The target was glutathione peroxidase, possibly a single domain of it: MSENETNDAAAAADTPPDHLSVNPRSPAFNAEALQRGVGIRFKGRQRTDIEEYSVSEGWVRVQAGKTVDRKGQPLTLKLKGKVEAWYEDLGDNPPVAKKG

The starting binder was a 119-residue nanobody: EVQLVESGGGLVQPGGSLRLSCAASGFAFSWYYMSWVRQAPGKGLEWVATIKTPDSDTDYVDSVKGRFTISRDNAKKSLYLQMNSLRAEDTAVYYCAKPRSLRRGLDSRGQGTLVTVSS

The two are predicted to dock like this:
């Protein structure tokens, strides 16, 4: 009970999970978060091709174009950089999950 | 809830002009690239134009370059498409589109506004 209110307020903000994946087999899958819609900025620019992200670790996962692996599944790339995420159902000024 | 409402369509002769509007609500409009897409009768969706944020950079499909101008007013949460020198092949239902989120397989768009270019 000794944490300052700034840290508690930031933890209580209605923001997406730190780690989130669209893949139902991923441990980061979260259907409720995905149904709300999650907006992403990566390195200061909006992205629409993100399949997975971590805000704290600073990466996103995207499909590598039309490339597939040996099993015919799309290959993906992990790109490092600053990630910002927010829920899209909160109107004009949603809280933003970001590092720092 | 995300809402997009297109308006301004109608019947116009070739060479004419129309200005489409899109009223947006329920999301942080100024944070999103916004696009116009269209669907001609019996065809799939075609991307027409995008306006980015914050730089307001624009991009257009080649067939409309020099004739169409996309713009936005973030204070009014509105997106516009000025269409000049209209041609029969521009006949379509036009949609204002908010880009995909991490909501699999979903783009948000309105109900559309019909543009018919015919003599």
């Amino acid at each position: 009970m000794s944490e300052n209110e700034t840290n508690d307020a930031a933890a209580a903000a209605d923001t997406p999970p730190d780690h989130l994946s669209v893949n139902p087999r991923s441990p980061a899958f979260n259907a409720e978060a995905l149904q709300r819609g999650v907006g992403i900025r990566f390195k200061g620019r909006q992205r629409t091709d993100i399949e997975e992200y971590s805000v704290s670790e600073g990466w996103v996962r995207v499909q590598a174009g039309k490339t597939v692996d040996r099993k015919g599944q799309p290959l993906t790339l992990k790109l490092k950089g600053k990630v910002e995420a927010w829920y899209e159902d909160l109107g004009d000024n949603p809280p933003v999950a970001k590092k720092g | 809830e995300v809402q997009l409402v297109e308006s301004g369509g109608g019947l116009v002769q070739p060479g004419g002009s129309l200005r489409l509007s899109c009223a947006a609500s329920g999301f942080a409009f100024s944070w999103y690239y916004m696009s116009w897409v269209r669907q001609a009768p019996g065809k799939g969706l075609e991307w027409v134009a995008t306006i980015k944020t914050p730089d307001s950079d624009t991009d257009y499909v080649d067939s409309v370059k020099g004739r169409f101008t996309i713009s936005r007013d973030n204070a009014k949460k509105s997106l516009y498409l000025q269409m000049n020198s209209l041609r029969a092949e521009d006949t379509a239902v036009y949609y204002c589109a908010k880009p995909r989120s991490l909501r699999r397989g979903l783009d948000s768009r309105g109900q559309g506004t019909l543009v018919t270019v015919s003599s």

The site spanned strands and loops of the target. It included a hydrophobic patch around Val22 and Ile50, a polar stretch from Arg45 to Asp49, and a surface where Trp86, Pro94 and Val96 lay near the acidic Glu88 and Asp92. Numbering is sequential along each chain and follows no antibody scheme. All structures and outcomes were computed predictions, not measurements. Each candidate was built on the best design so far and compared with it.

The first candidate, W31Q with R100S, left the nanobody a far weaker predicted binder. Trp31 in CDR1 had rested against the target's Trp86, Pro94 and Val96, whereas Arg100 in CDR3 only grazed target Thr48. The variant could not be placed reliably. Losing the broad aromatic ring was the likelier cause, though neither substitution was tested alone.

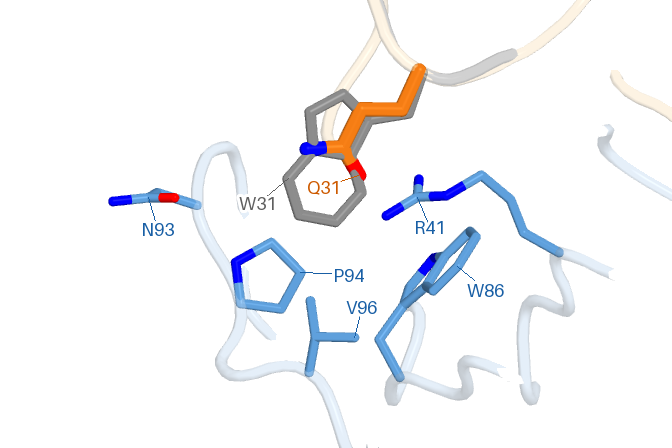
W31Q laid onto the earlier pose near target Trp86, Pro94 and Val96, with the old side chain gray, the new one orange and target residues blue. In every panel, a dashed line is a polar contact in that particular model; the discussion ignores those that don't recur across predictions.

The S101R variant was predicted to bind worse and was dropped. Ser101 in CDR3 had hydrogen-bonded to target Glu88. Arginine can pair with glutamate, but no dependable binding mode emerged, perhaps because the long side chain did not fit where serine had.

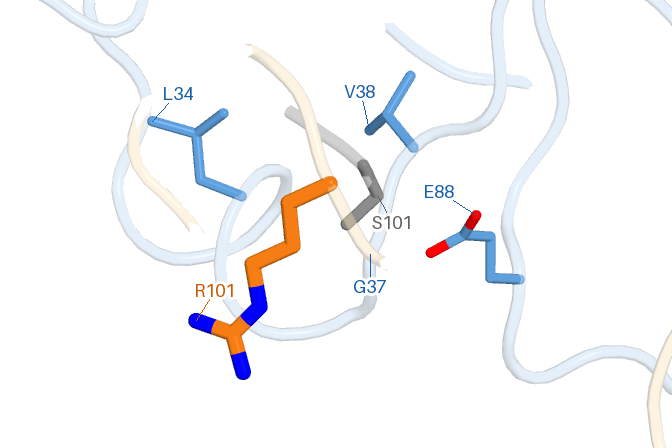
S101R with target Leu34, Val38 and Glu88.

All told, the P54D variant bound more weakly in the prediction. Pro54 in CDR2 had no steady target contact and the variant's placement was uncertain, so contacts did not explain the result.

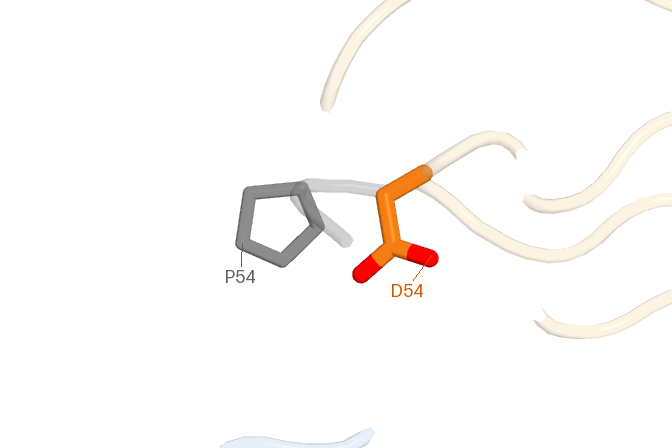
P54D, with no target residue close enough to be drawn.

Relative to the best design so far, A28R with P99L was predicted to strongly disfavor complex formation. Ala28 in CDR1 had made a backbone hydrogen bond with target Gly91 and touched Asp92, while Pro99 in CDR3 lay against target Thr48. With two substitutions and no trustworthy new pose, the loss could not be assigned to either.

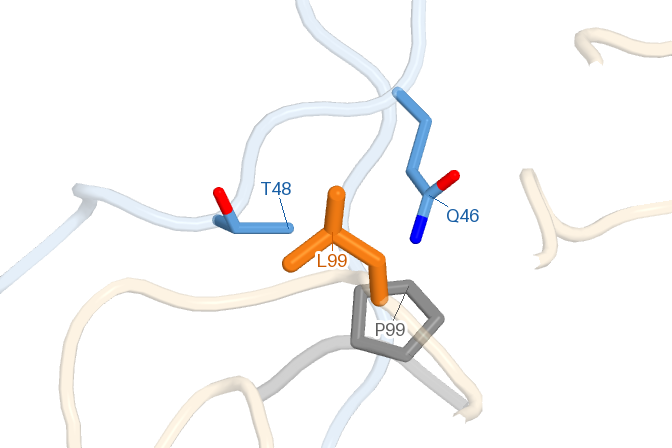
P99L laid onto the earlier pose, with target Gln46 and Thr48.

W31R with L102I left the nanobody a weaker binder in the model. Leu102 in CDR3 had nestled among target Val22, Val38, Ile40 and Ile50. Isoleucine branches closer to the backbone, while arginine at binder position 31 put a charge in place of a ring that had covered nonpolar surface. Either could have hurt, and the new contacts were unresolved.

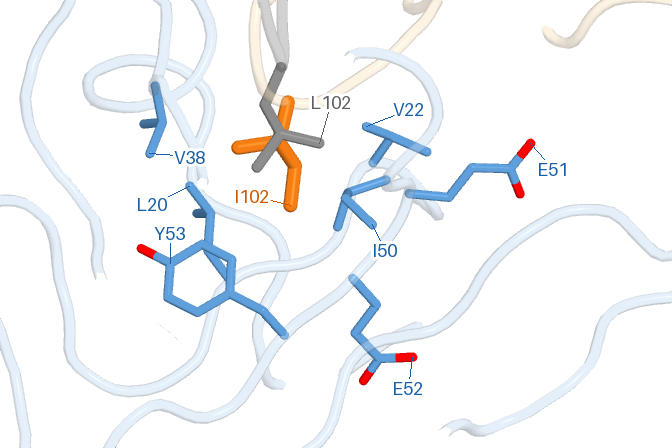
L102I with target Val22, Val38, Ile50 and Tyr53.

The candidate carrying F27Y and R100Q was dropped for poorer predicted binding. Phe27 in CDR1 had only brushed target Glu88, Gly91 and Asp92, and binder Arg100 was similarly peripheral. Such faint contacts, with no reliable pose afterward, offered little explanation.

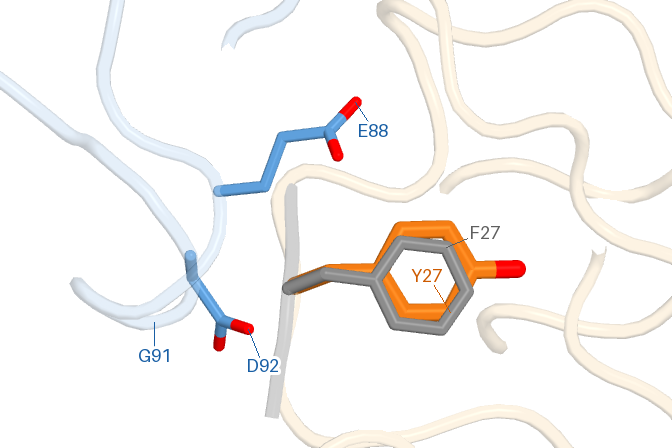
F27Y with target Glu88, Gly91 and Asp92.

Overall, the variant with Y32F and R103N was computed to bind far more weakly. Tyr32 in CDR1 had pressed against target Trp86 and Glu88 and hydrogen-bonded to both, while Arg103 in CDR3 had no steady partner. Phenylalanine lacks tyrosine's hydroxyl, a plausible cause, although this uncertainly placed double variant could not establish it.

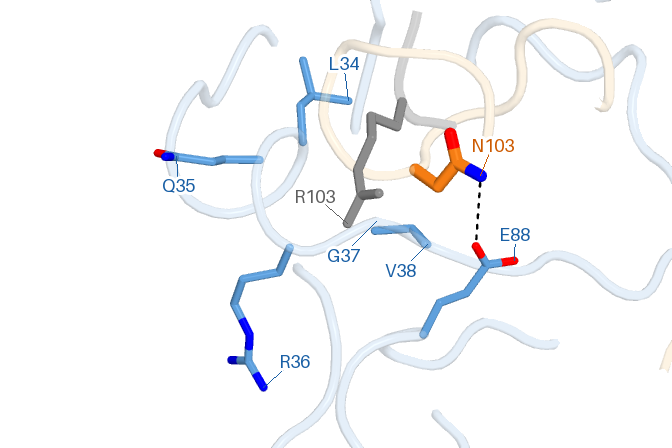
R103N with target Leu34, Arg36, Val38 and Glu88.

Compared with the best design so far, F27M with Y33G was predicted to favor complex formation, and both substitutions were carried forward. In CDR1, Met27 made a backbone hydrogen bond to target Asp92, which phenylalanine had hardly reached. Gly33 gave up tyrosine's packing against target Gln46 but kept the backbone bond to it. Binder Ser101 also gained a backbone bond with target Ile50. Shedding aromatic bulk may have let the loops settle differently, but the credit belonged to the pair.

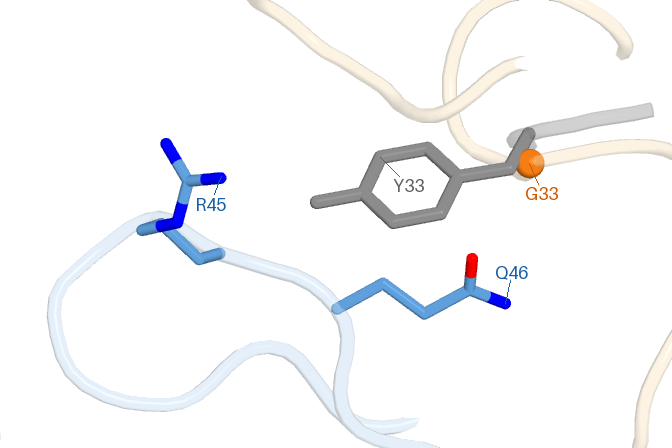
Y33G with target Arg45 and Gln46.

Y32H with R103L made for a much weaker predicted binder, without a settled pose. Histidine probably could not reproduce the bonds from binder Tyr32 to target Trp86 and Glu88. Binder Arg103 by now shared a backbone hydrogen bond with target Ile50, so replacing it may also have mattered.

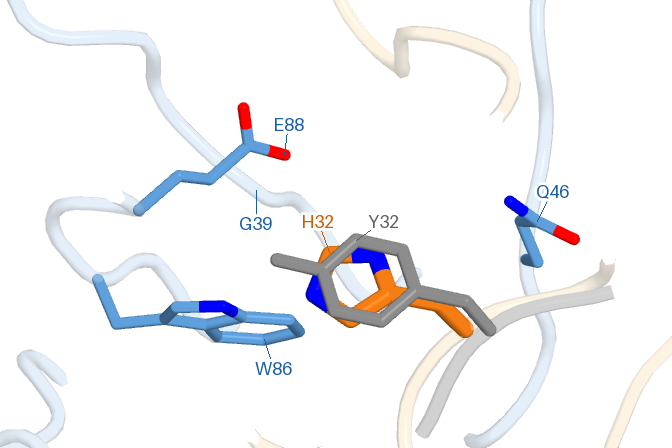
Y32H with target Gln46, Trp86 and Glu88.

The candidate combining T53D and L102G was discarded, its modelled binding far worse. Thr53 in CDR2 had scarcely met target Gln46, but binder Leu102 had covered target Val22, Val38, Ile40, Ile50 and Tyr53. No firm pose resulted. Since glycine has no side chain to bury, lost hydrophobic packing was the more natural suspect.

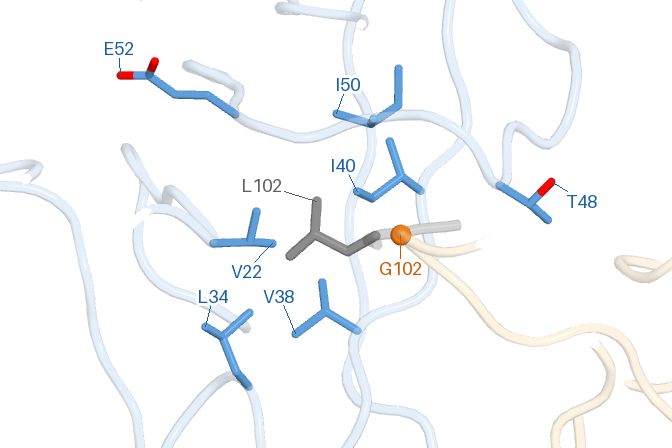
L102G with target Val22, Val38, Ile40 and Ile50.

Taken together, A28N and R103Y gave much weaker predicted binding. Binder Ala28 had been skimming target Gly91, Asp92 and Pro94, and binder Arg103 had bonded to target Ile50 through backbone atoms that tyrosine also has. The new arrangement was uncertain, and the old contacts did not account for so large a loss.

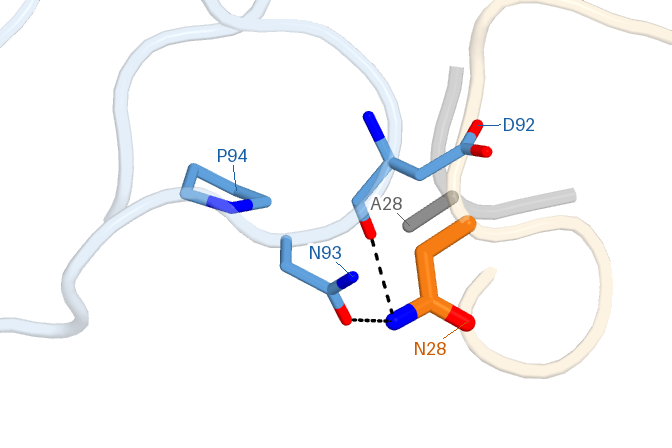
A28N with target Asp92, Asn93 and Pro94.

Against the best design so far, W31D with R104Y was expected to strongly disfavor the complex. Binder Trp31 had covered target Trp86, Pro94 and Val96, and Arg104 in CDR3 had touched and hydrogen-bonded to target Gln63. The variant found no convincing fit. Small, charged aspartate seemed a poor match for a nonpolar surface, in keeping with the glutamine and arginine candidates at position 31.

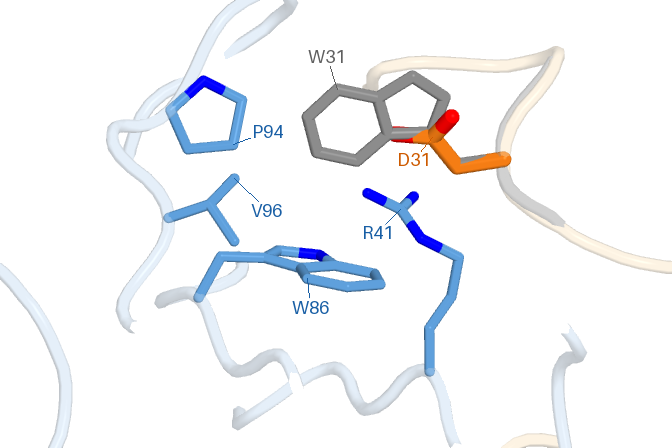
W31D laid onto the earlier pose, with target Arg41, Trp86, Pro94 and Val96.

Y32L alone left the nanobody a far weaker predicted binder, with no reliable placement. Leucine offers neither the flat ring nor the hydroxyl that tyrosine had presented to target Trp86 and Glu88. This candidate isolated the importance of binder Tyr32, and the phenylalanine and histidine candidates hinted that a ring was not enough.

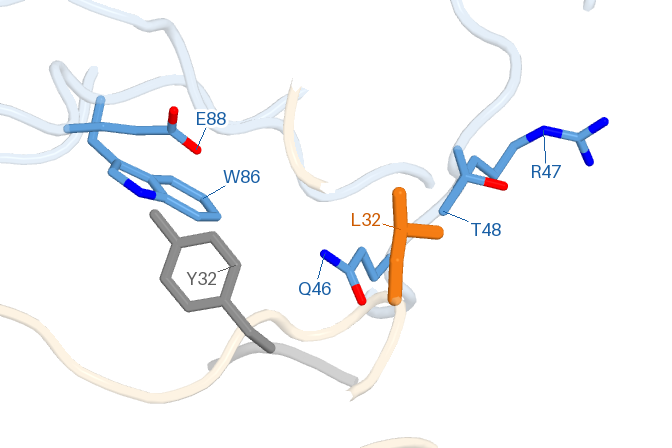
Y32L laid onto the earlier pose, with target Gln46, Trp86 and Glu88.

The variant with M27F and R103F was modelled to bind worse and was set aside. The binder kept its backbone bonds to target Asp92 and Ile50, and Phe103 added packing against target Asp49, Glu51 and Gln63. That acidic neighborhood may have suited arginine better, although restoring binder Phe27 could also have contributed.

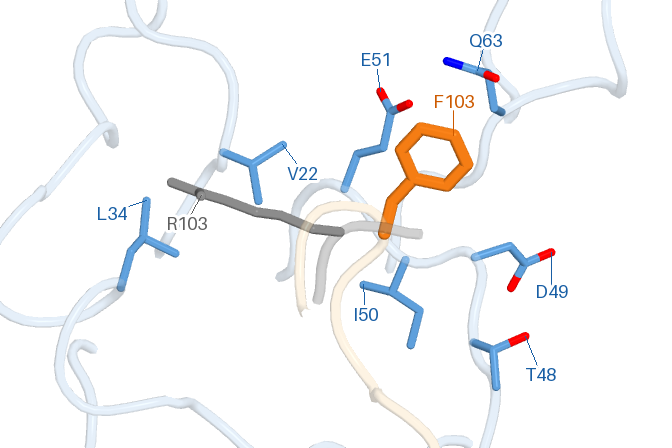
R103F with target Asp49, Ile50, Glu51 and Gln63.

On balance, the G33A variant was predicted to bind more weakly. Binder Gly33 had made a backbone hydrogen bond to target Gln46, whereas alanine kept only a glancing contact. Loss of that bond was the likely cost.

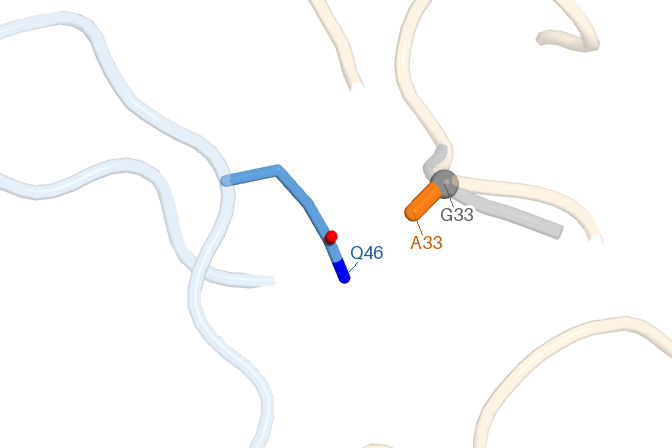
G33A with target Gln46.

Relative to the best design so far, G33N favored complex formation in the prediction and was carried forward. Binder Asn33 kept the backbone bond to target Gln46 and also lay against that residue, while binder Ser101 gained a hydrogen bond to it. In exchange, Ser101 lost its bonds to the target backbone at Ile40 and Ile50, and binder Pro99 lost its packing against target Thr48. Closer engagement of Gln46 apparently outweighed these losses.

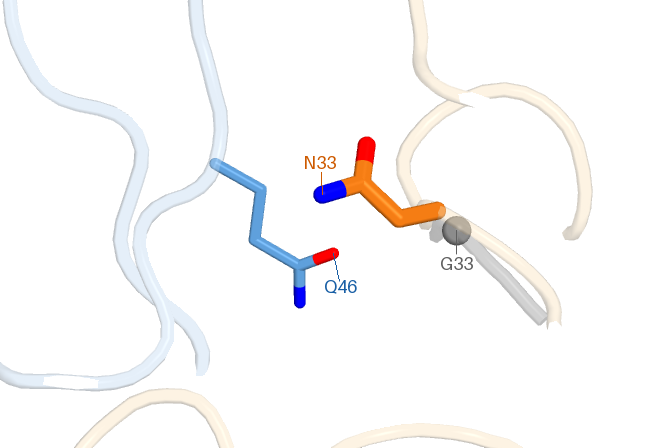
G33N with target Gln46.

N33W left the nanobody a much weaker binder by computation. Binder Asn33 had fitted against target Gln46, but the tryptophan variant could not be positioned with confidence. Its double ring was probably too bulky here, even though tyrosine had been accommodated at the start.

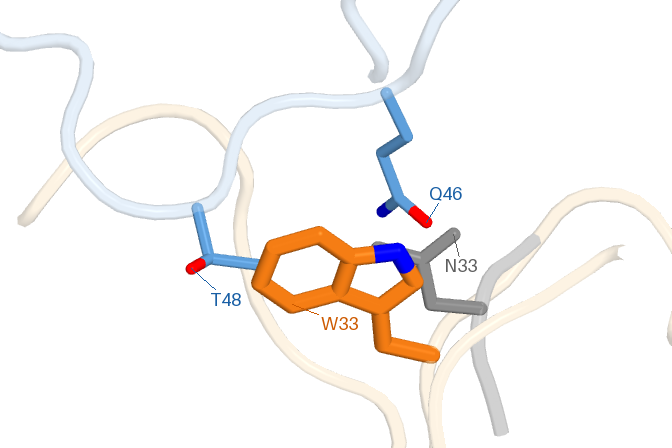
N33W with target Gln46 and Thr48.

The candidate with A28P and P99L was a keeper, predicted to bind far better. Binder Pro28 packed against target Asp92 and Pro94, which alanine had only skimmed. Binder Leu99 turned faint contacts into a backbone hydrogen bond to target Gln46 and packing against Thr48. Binder Ser101 regained its bonds to target Ile40 and Ile50 and added one to Asp49. Proline may have stiffened CDR1, while removing one from CDR3 freed a backbone NH. P99L had fared badly beside A28R in an earlier background, so its value could not be separated from its context.

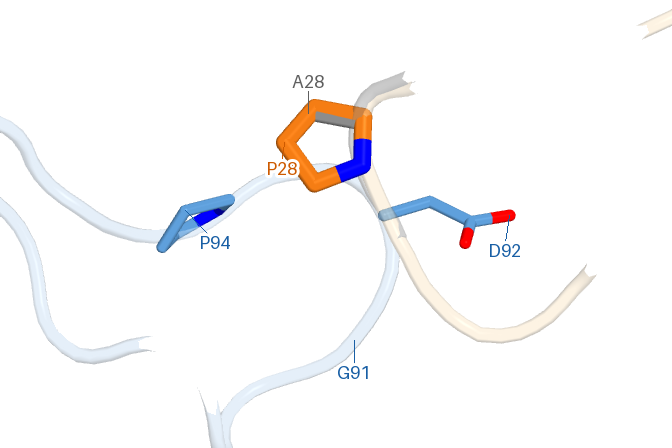
A28P with target Gly91, Asp92 and Pro94.

That candidate was the best overall, with a confidently modelled interface and far better predicted binding than the start. It carried F27M, A28P, Y33N and P99L: EVQLVESGGGLVQPGGSLRLSCAASGMPFSWYNMSWVRQAPGKGLEWVATIKTPDSDTDYVDSVKGRFTISRDNAKKSLYLQMNSLRAEDTAVYYCAKLRSLRRGLDSRGQGTLVTVSS

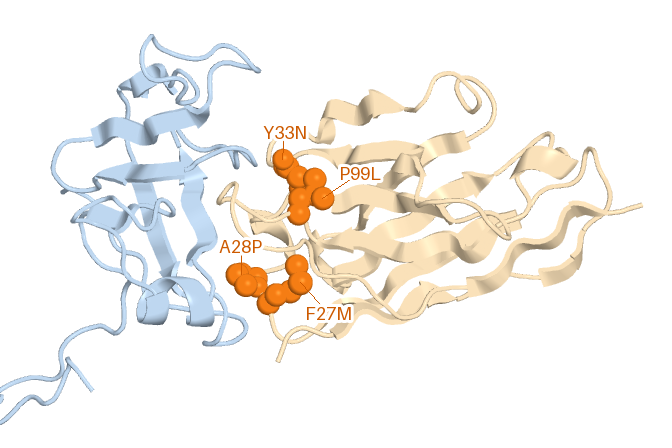
The whole final complex, with the target pale blue, the binder pale orange and side chains that differ from the start as orange spheres.

For this target, the predictions favored two aromatic anchors in CDR1: Trp31 against target Arg41, Trp86, Pro94 and Val96, and Tyr32 with both ring and hydroxyl at target Trp86 and Glu88. Nearby, they favored methionine at binder position 27 and compact proline at 28 beside target Asp92, and a modest polar side chain, asparagine, at 33 against target Gln46.

In CDR3, the favored design put Leu99 on target Thr48 and Leu102 on target Val22 and Ile50, with small Ser101 bonding to the target backbone. Complementary charges completed the modelled interface, pairing binder Asp55, Lys77, Lys98 and Arg103 with target Arg45, Asp92, Glu88 and Glu51, respectively, although the first three were never varied.

Single substitutions argued against leucine at binder position 32, alanine or tryptophan at 33, aspartate at 54 and arginine at 101. Paired substitutions argued, less directly, against replacing binder Trp31, Leu102 or Arg103. The predictions favored keeping the anchors and tuning their neighbors to support backbone hydrogen bonds with target Gln46, Ile50 and Asp92.